User: What surface does my minibinder cover on its target, a predicted mannose-6-phosphate isomerase from Pseudomonadota?

Target: MNIQFKKIDAFKKYDFLISCLPLQGCVELQRDMPMKEHPWHRHENNETLIILDGKMEFYYEGHSRICFPGDVIFLPKNILHGSKALEEGCNYLIAFETLEHLK

Starting binder: MKDILKEGIEKVKKAAKSKDPEARKRAKGVTAEYFEDENGDTESVLLYKPKKMTEKDKKILEERKKKFKKNR

Backbone model:
Amino acid sequence: MNIQFKKIDAFKKYDFLISCLPLQGCVELQRDMPMKEHPWHRHENNETLIILDGKMEFYYEGHSRICFPGDVIFLPKNILHGSKALEEGCNYLIAFETLEHLK
Amino acid sequence: MKDILKEGIEKVKKAAKSKDPEARKRAKGVTAEYFEDENGDTESVLLYKPKKMTEKDKKILEERKKKFKKNR
């Protein structure tokens, strides 16, 4: 089970936010200040991360990737990962499930 | 506070009253719960509908309360 990445074309962060609001369940808006780090960790649930604003360096086993607004990370459960918001910070949306329709 | 978290919440509130039925359906009944980092700054907002929370969602909320200080 591998991490997958996608790019949303013609990305508009607020329109996308409204489209992602769940009919049931929850989502989270996260603001990482410039250079904020989330050290290596993992979750017992799948997540989908969508970069809304700024940039994030995203780390996963043996790799790193700079993620930009409109980028989507499909993060399987139990995969070690970490992140670092870059100089402009990073705002992103977290769904606590795999958003299959974005694949 | 004029940041992505505050502006995002204002957009959700407007969408709940929108003439667009899909936007209204998505946004109506949403509660925003704010969390701070160790410095007292707002770091995240959990968006959910209180009457539509699953047991998984309630666990997520409890974990966020343990990890962060709830903001008001």

Reply: It covers an exposed strand, V27 to R31, and a neighbouring hydrophobic patch around target Y14, I18 and L21. The binder's second strand pairs with the target strand, its first helix lies on the patch, and its third helix reaches target E28 and F96. All structures and outcomes here are computed predictions, not assay measurements.

User: Would D3N be worth keeping?

Reply: Not especially; predicted binding barely changes. This binder loop residue only grazes target R31 as either aspartate or asparagine, so its charge seems to matter little. The starting design remains the current lead.

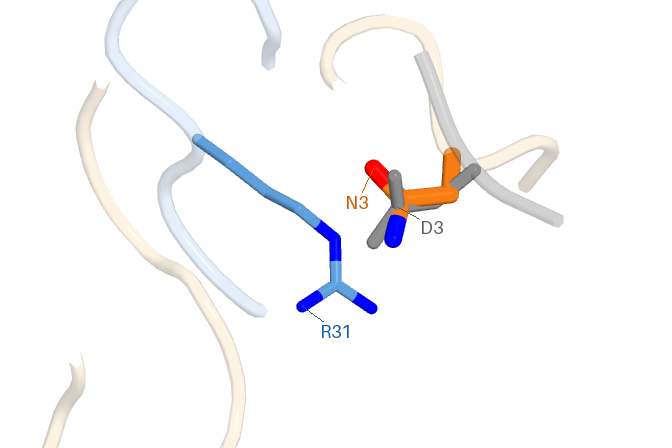
D3N beside target R31, with the old side chain gray, the new one orange and target residues blue. Throughout, dashed lines are the polar contacts of just the one model drawn; the text follows the consensus of the predictions, so the two can differ.

User: Tell me whether L5N+L47E affects binding.

Reply: It seems to: predicted binding weakens sharply. Binder L47 lies against target L21, V27 and L29 and pairs its backbone with V27. Glutamate loses all of that, and the binder shifts. In the first helix, N5 hydrogen-bonds to the target L29 backbone but gives up leucine's contact with R31. A charge at a hydrophobic site is the likelier cause, though this mutant doesn't separate the two.

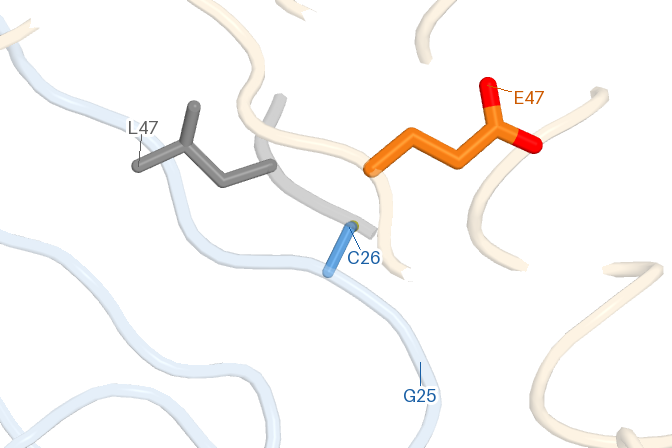
L47E near target G25 and C26, with the old binder laid onto the new pose.

User: What would you expect from L5P?

Reply: Expect roughly unchanged binding. Leucine rests on target L29 and R31, while proline only brushes L29, suggesting that this packing near the start of the helix is dispensable.

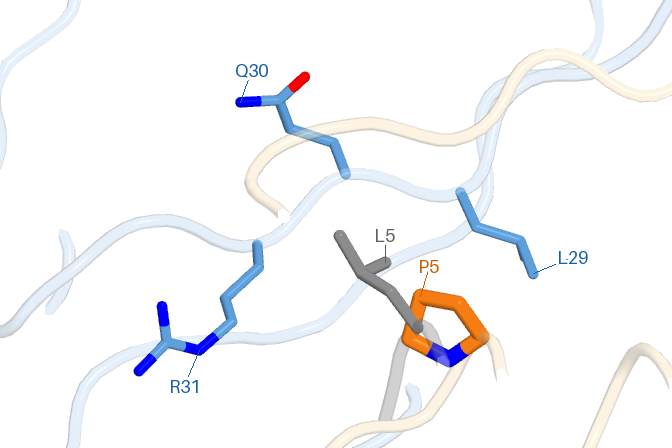
L5P with target L29, Q30 and R31.

User: If K49P were adopted, would it help?

Reply: No, predicted binding declines. The binder's loop lysine skims target P22, L23 and G25. Proline settles against G25, but binder K52 loses target Q24, and binder D57 loses its hydrogen bond to G25. Proline may constrain the loop unfavorably.

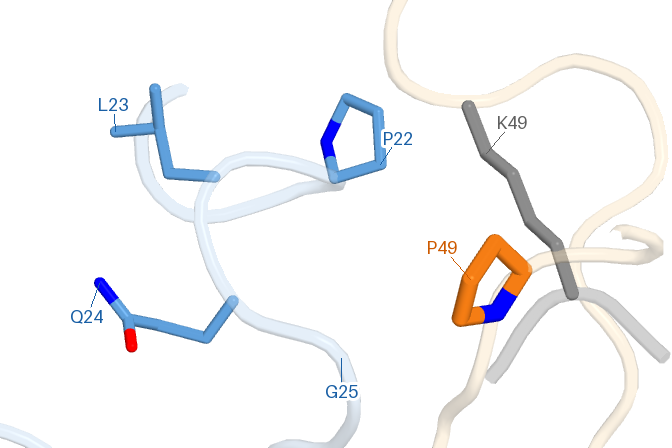
K49P beside target P22, L23, Q24 and G25.

User: Does G8F+K11Y affect binding?

Reply: It seems to: predicted binding improves. In the first helix, G8 hardly reaches the target, whereas phenylalanine nestles among target Y14, L17, I18, L21 and L29. Binder Y11 keeps lysine's contact with Y14, adds I18 and hydrogen-bonds to target D15. The rings plausibly cover the hydrophobic patch more fully, though this mutant alone can't divide the credit. It becomes the current lead.

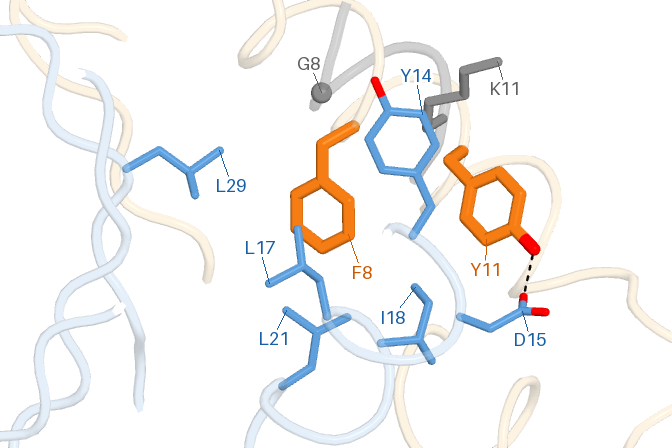
G8F+K11Y with target Y14, D15, L17, I18, L21 and L29.

User: What should I expect if E33V is applied?

Reply: Expect weaker binding, likely. Neither residue at this position in the binder's first strand has a lasting contact with the target. Some packing changes elsewhere, but the contacts don't explain the decline.

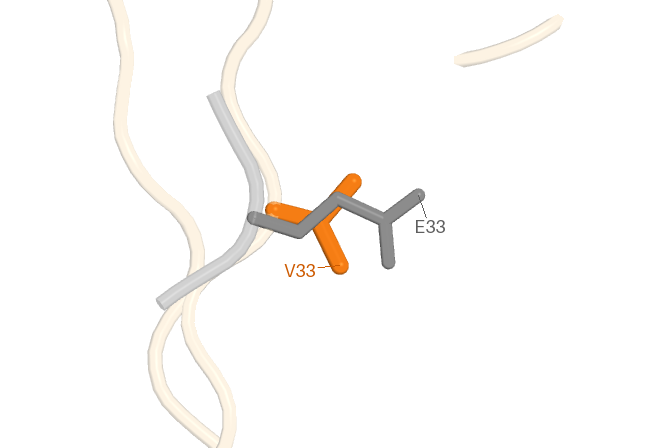
E33V, with no target residue close enough to draw.

User: Would L5V+R64Y be worth adopting?

Reply: No, modelled binding declines. In the third helix, R64 forms a salt bridge with target E28, which tyrosine replaces with a hydrogen bond. Binder V5 scarcely reaches target L29, where leucine contacts L29, R31 and N91. Since position 5 tolerates proline in the starting design, the lost charge pair is the stronger suspect.

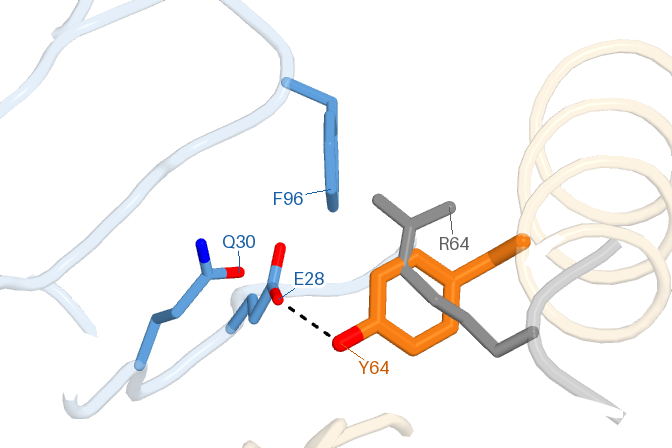
R64Y with target E28, Q30 and F96.

User: Tell me whether E43V makes a difference.

Reply: It doesn't appear to in the predictions. In the second strand, valine retains the backbone pairing with target R31 and drops glutamate's salt bridge to target K36. Binder D37 takes up a bridge to K36, which may compensate. The current lead keeps E43.

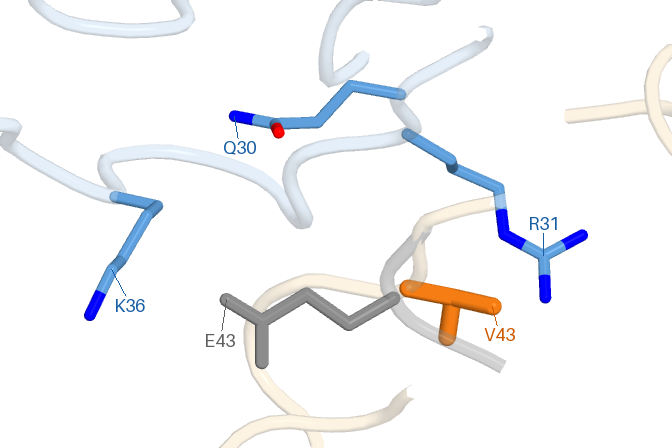
E43V with target Q30, R31 and K36.

User: How would you expect S44H to fare?

Reply: Expect weaker binding, probably. Serine in the second strand touches target E28 and Q30 and hydrogen-bonds to E28. Histidine keeps these and adds a bond to Q30, so local contacts don't explain the result. Its bulk might disturb the fit elsewhere, as binder I4 and I9 lose some packing.

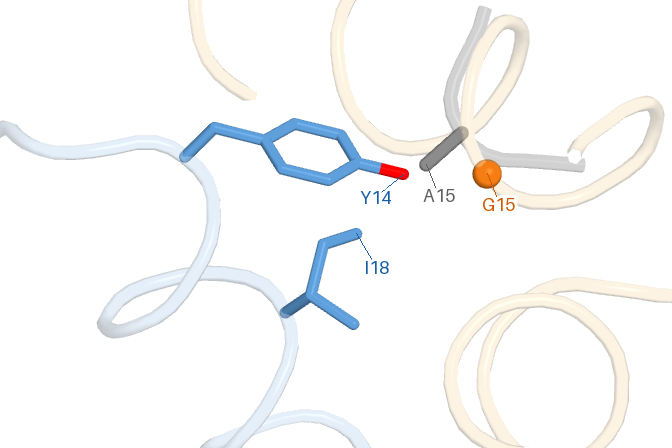
S44H with target E28, L29 and Q30.

User: Is E43S worth keeping?

Reply: Yes, predicted binding improves with it. Serine preserves the backbone pairing with target R31 and loses the bridge to K36, while binder M1 gains contacts with target D53, G89 and C90. Valine also removes the charge, without benefit, so a small polar side chain may be what suits this site. The current lead now carries G8F+K11Y+E43S.

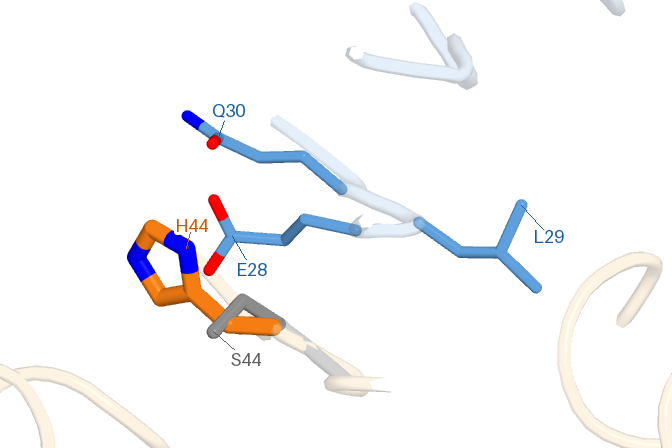

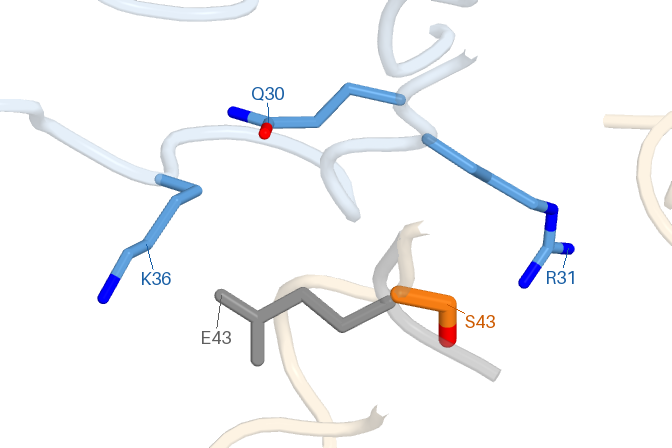

E43S with target Q30, R31 and K36.

User: Does A15I+V30I change binding?

Reply: It seems to: computed binding weakens. In the first helix, I15 touches target I18 just as alanine does, and loop residue I30 presses on target L21, which valine only grazes. Binder D3 and I4 lose contact with target R31 and L29, respectively. Extra bulk may unsettle the helix, but neither substitution can be singled out.

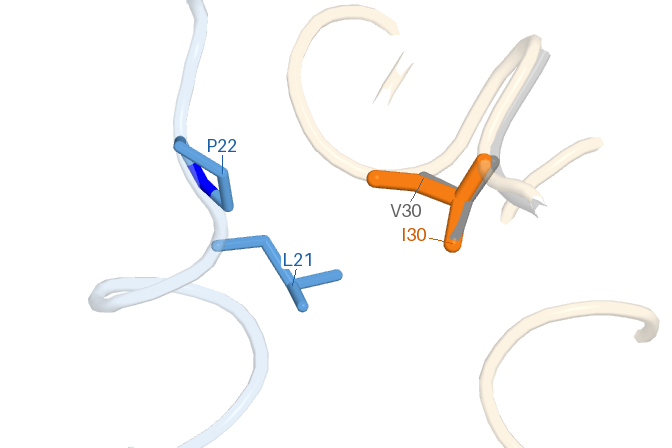
V30I near target L21 and P22.

User: What would you expect from F8G?

Reply: Expect weaker binding, likely. The ring's packing across the hydrophobic patch gives way to glancing contacts with target Y14, L17 and L29. This reversal isolates binder F8 and supports its own contribution.

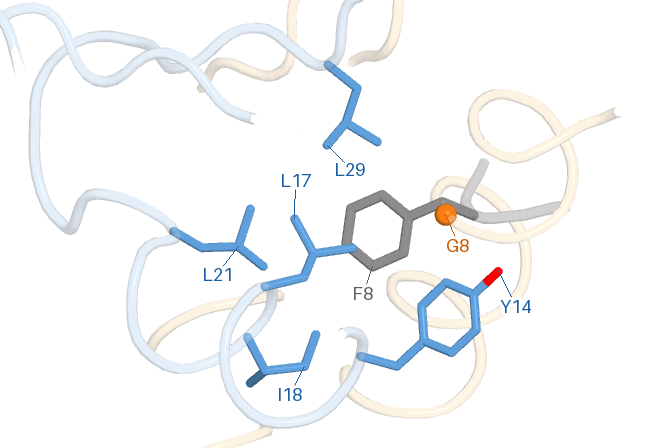
F8G with target Y14, L17, I18, L21 and L29.

User: Would adopting F68Y be worthwhile?

Reply: Not especially; predicted binding barely moves. Phenylalanine in the third helix just reaches target E28 and Q30, and tyrosine hydrogen-bonds to both. Binder R64 loses its own bond to Q30, however, so the changes may cancel. The current lead keeps F68.

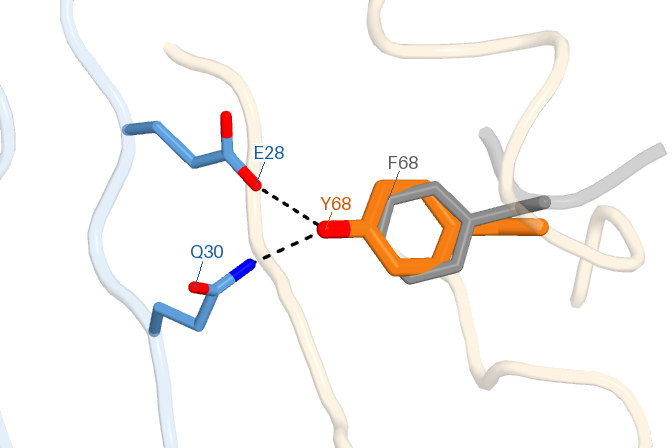
F68Y with target E28 and Q30.

User: Tell me whether I60L+R64D affects binding.

Reply: It seems to: predicted binding weakens. Binder R64 bridges to target E28 and hydrogen-bonds to Q30; aspartate loses both and puts a negative charge beside E28. Nearby, binder L60 keeps target N45 but loses F96. Both mutants that replace R64 decline, which suggests the salt bridge matters, although each carries a second substitution.

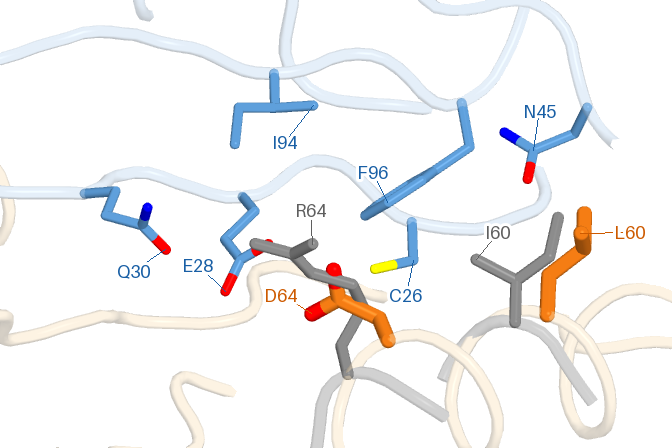
I60L+R64D with target E28, Q30, N45 and F96 among the residues drawn.

User: And if Y11K were applied?

Reply: Expect much weaker binding. Lysine still lies against target Y14 but lacks tyrosine's contact with I18 and hydrogen bond to D15. Binder M1 also loses packing. This reversal isolates Y11, whose value probably comes from combining a broad ring with a hydroxyl.

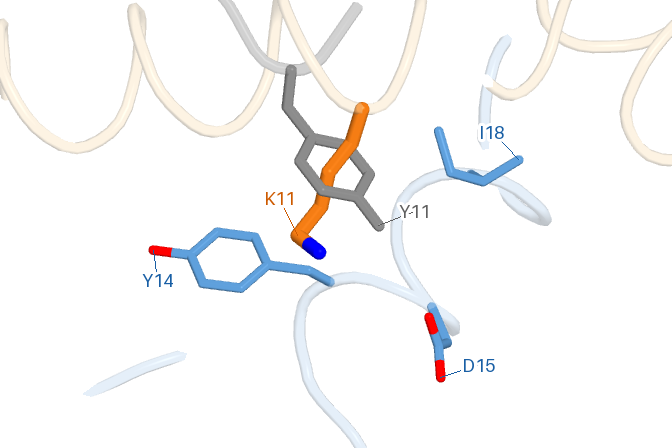
Y11K with target Y14, D15 and I18.

User: Would K49M+D57F be worth keeping?

Reply: No, predicted binding falls steeply. Methionine skims the same target loop as lysine. In the third helix, F57 keeps aspartate's contact with target G25 and adds F96 and E97, while distant binder M1 loses target G89, C90 and N91. The local contacts don't account for so large a drop or show which substitution causes it.

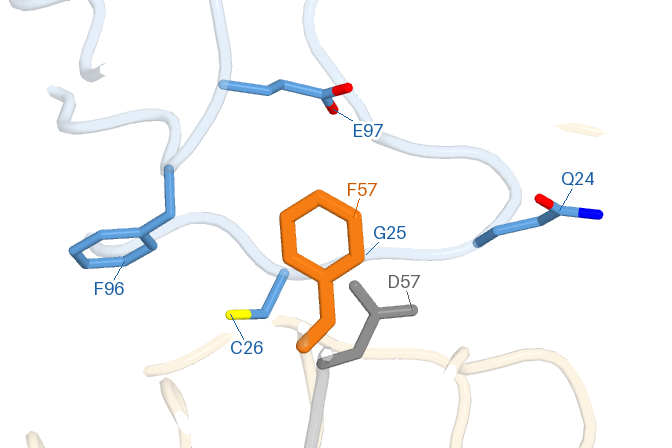
D57F with target Q24, G25, C26, F96 and E97.

User: Does F8L+K49E affect binding?

Reply: It seems to: modelled binding is far weaker. Binder L8 retains target Y14, L17 and L29 but misses I18 and L21. Binder E49 grazes only target G25, losing lysine's light contact with P22 and L23. Removing the ring outright with F8G costs less, so K49E probably shares the blame.

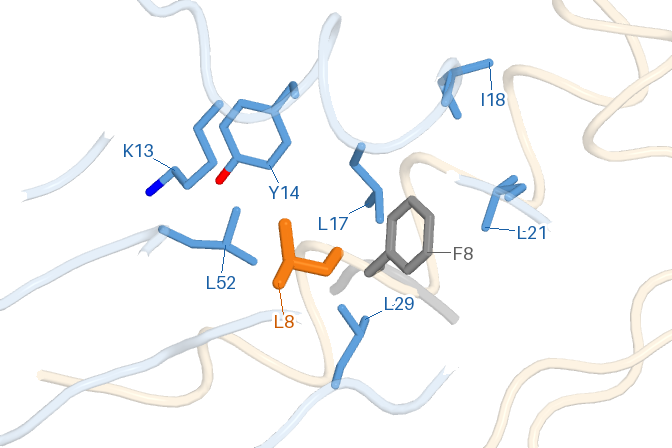
F8L with target Y14, L17, I18, L21 and L29 among the residues drawn.

User: Which design is best overall?

Reply: G8F+K11Y+E43S, which has a confidently modelled interface and is predicted to bind far better than the start.

Final binder: MKDILKEFIEYVKKAAKSKDPEARKRAKGVTAEYFEDENGDTSSVLLYKPKKMTEKDKKILEERKKKFKKNR

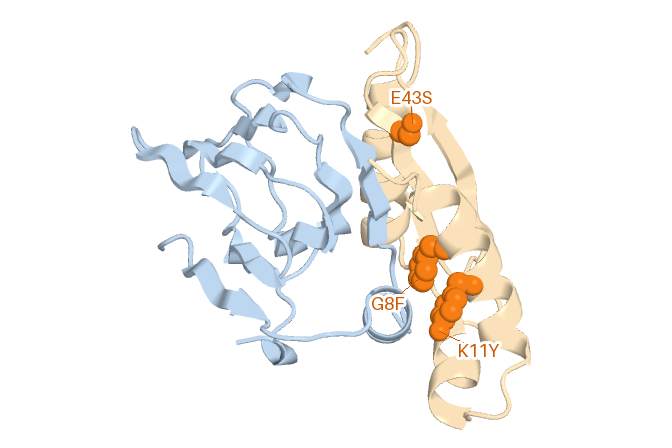
The final complex, with the target pale blue, the binder pale orange and the G8F+K11Y+E43S side chains as orange spheres.

User: What does this target want from a binder?

Reply: The predictions favor aromatic side chains on the first helix: phenylalanine at binder position 8 for the hydrophobic patch, and tyrosine at 11 to cover target Y14 and I18 and bond to D15. They favor backbone pairing through binder positions 43, 45 and 47, with small polar serines at 43 and 44. Less directly, they support a hydrophobic residue at 47 and arginine at 64, facing target E28.

They disfavor proline at binder position 49, histidine at 44 and, for unclear reasons, valine at 33. Paired substitutions also caution against acidic residues at 47, 49 or 64 and extra bulk at 15, 30 or 57. Added contacts alone don't ensure better predicted binding; the clearest benefit comes from covering the hydrophobic patch while keeping the strands paired.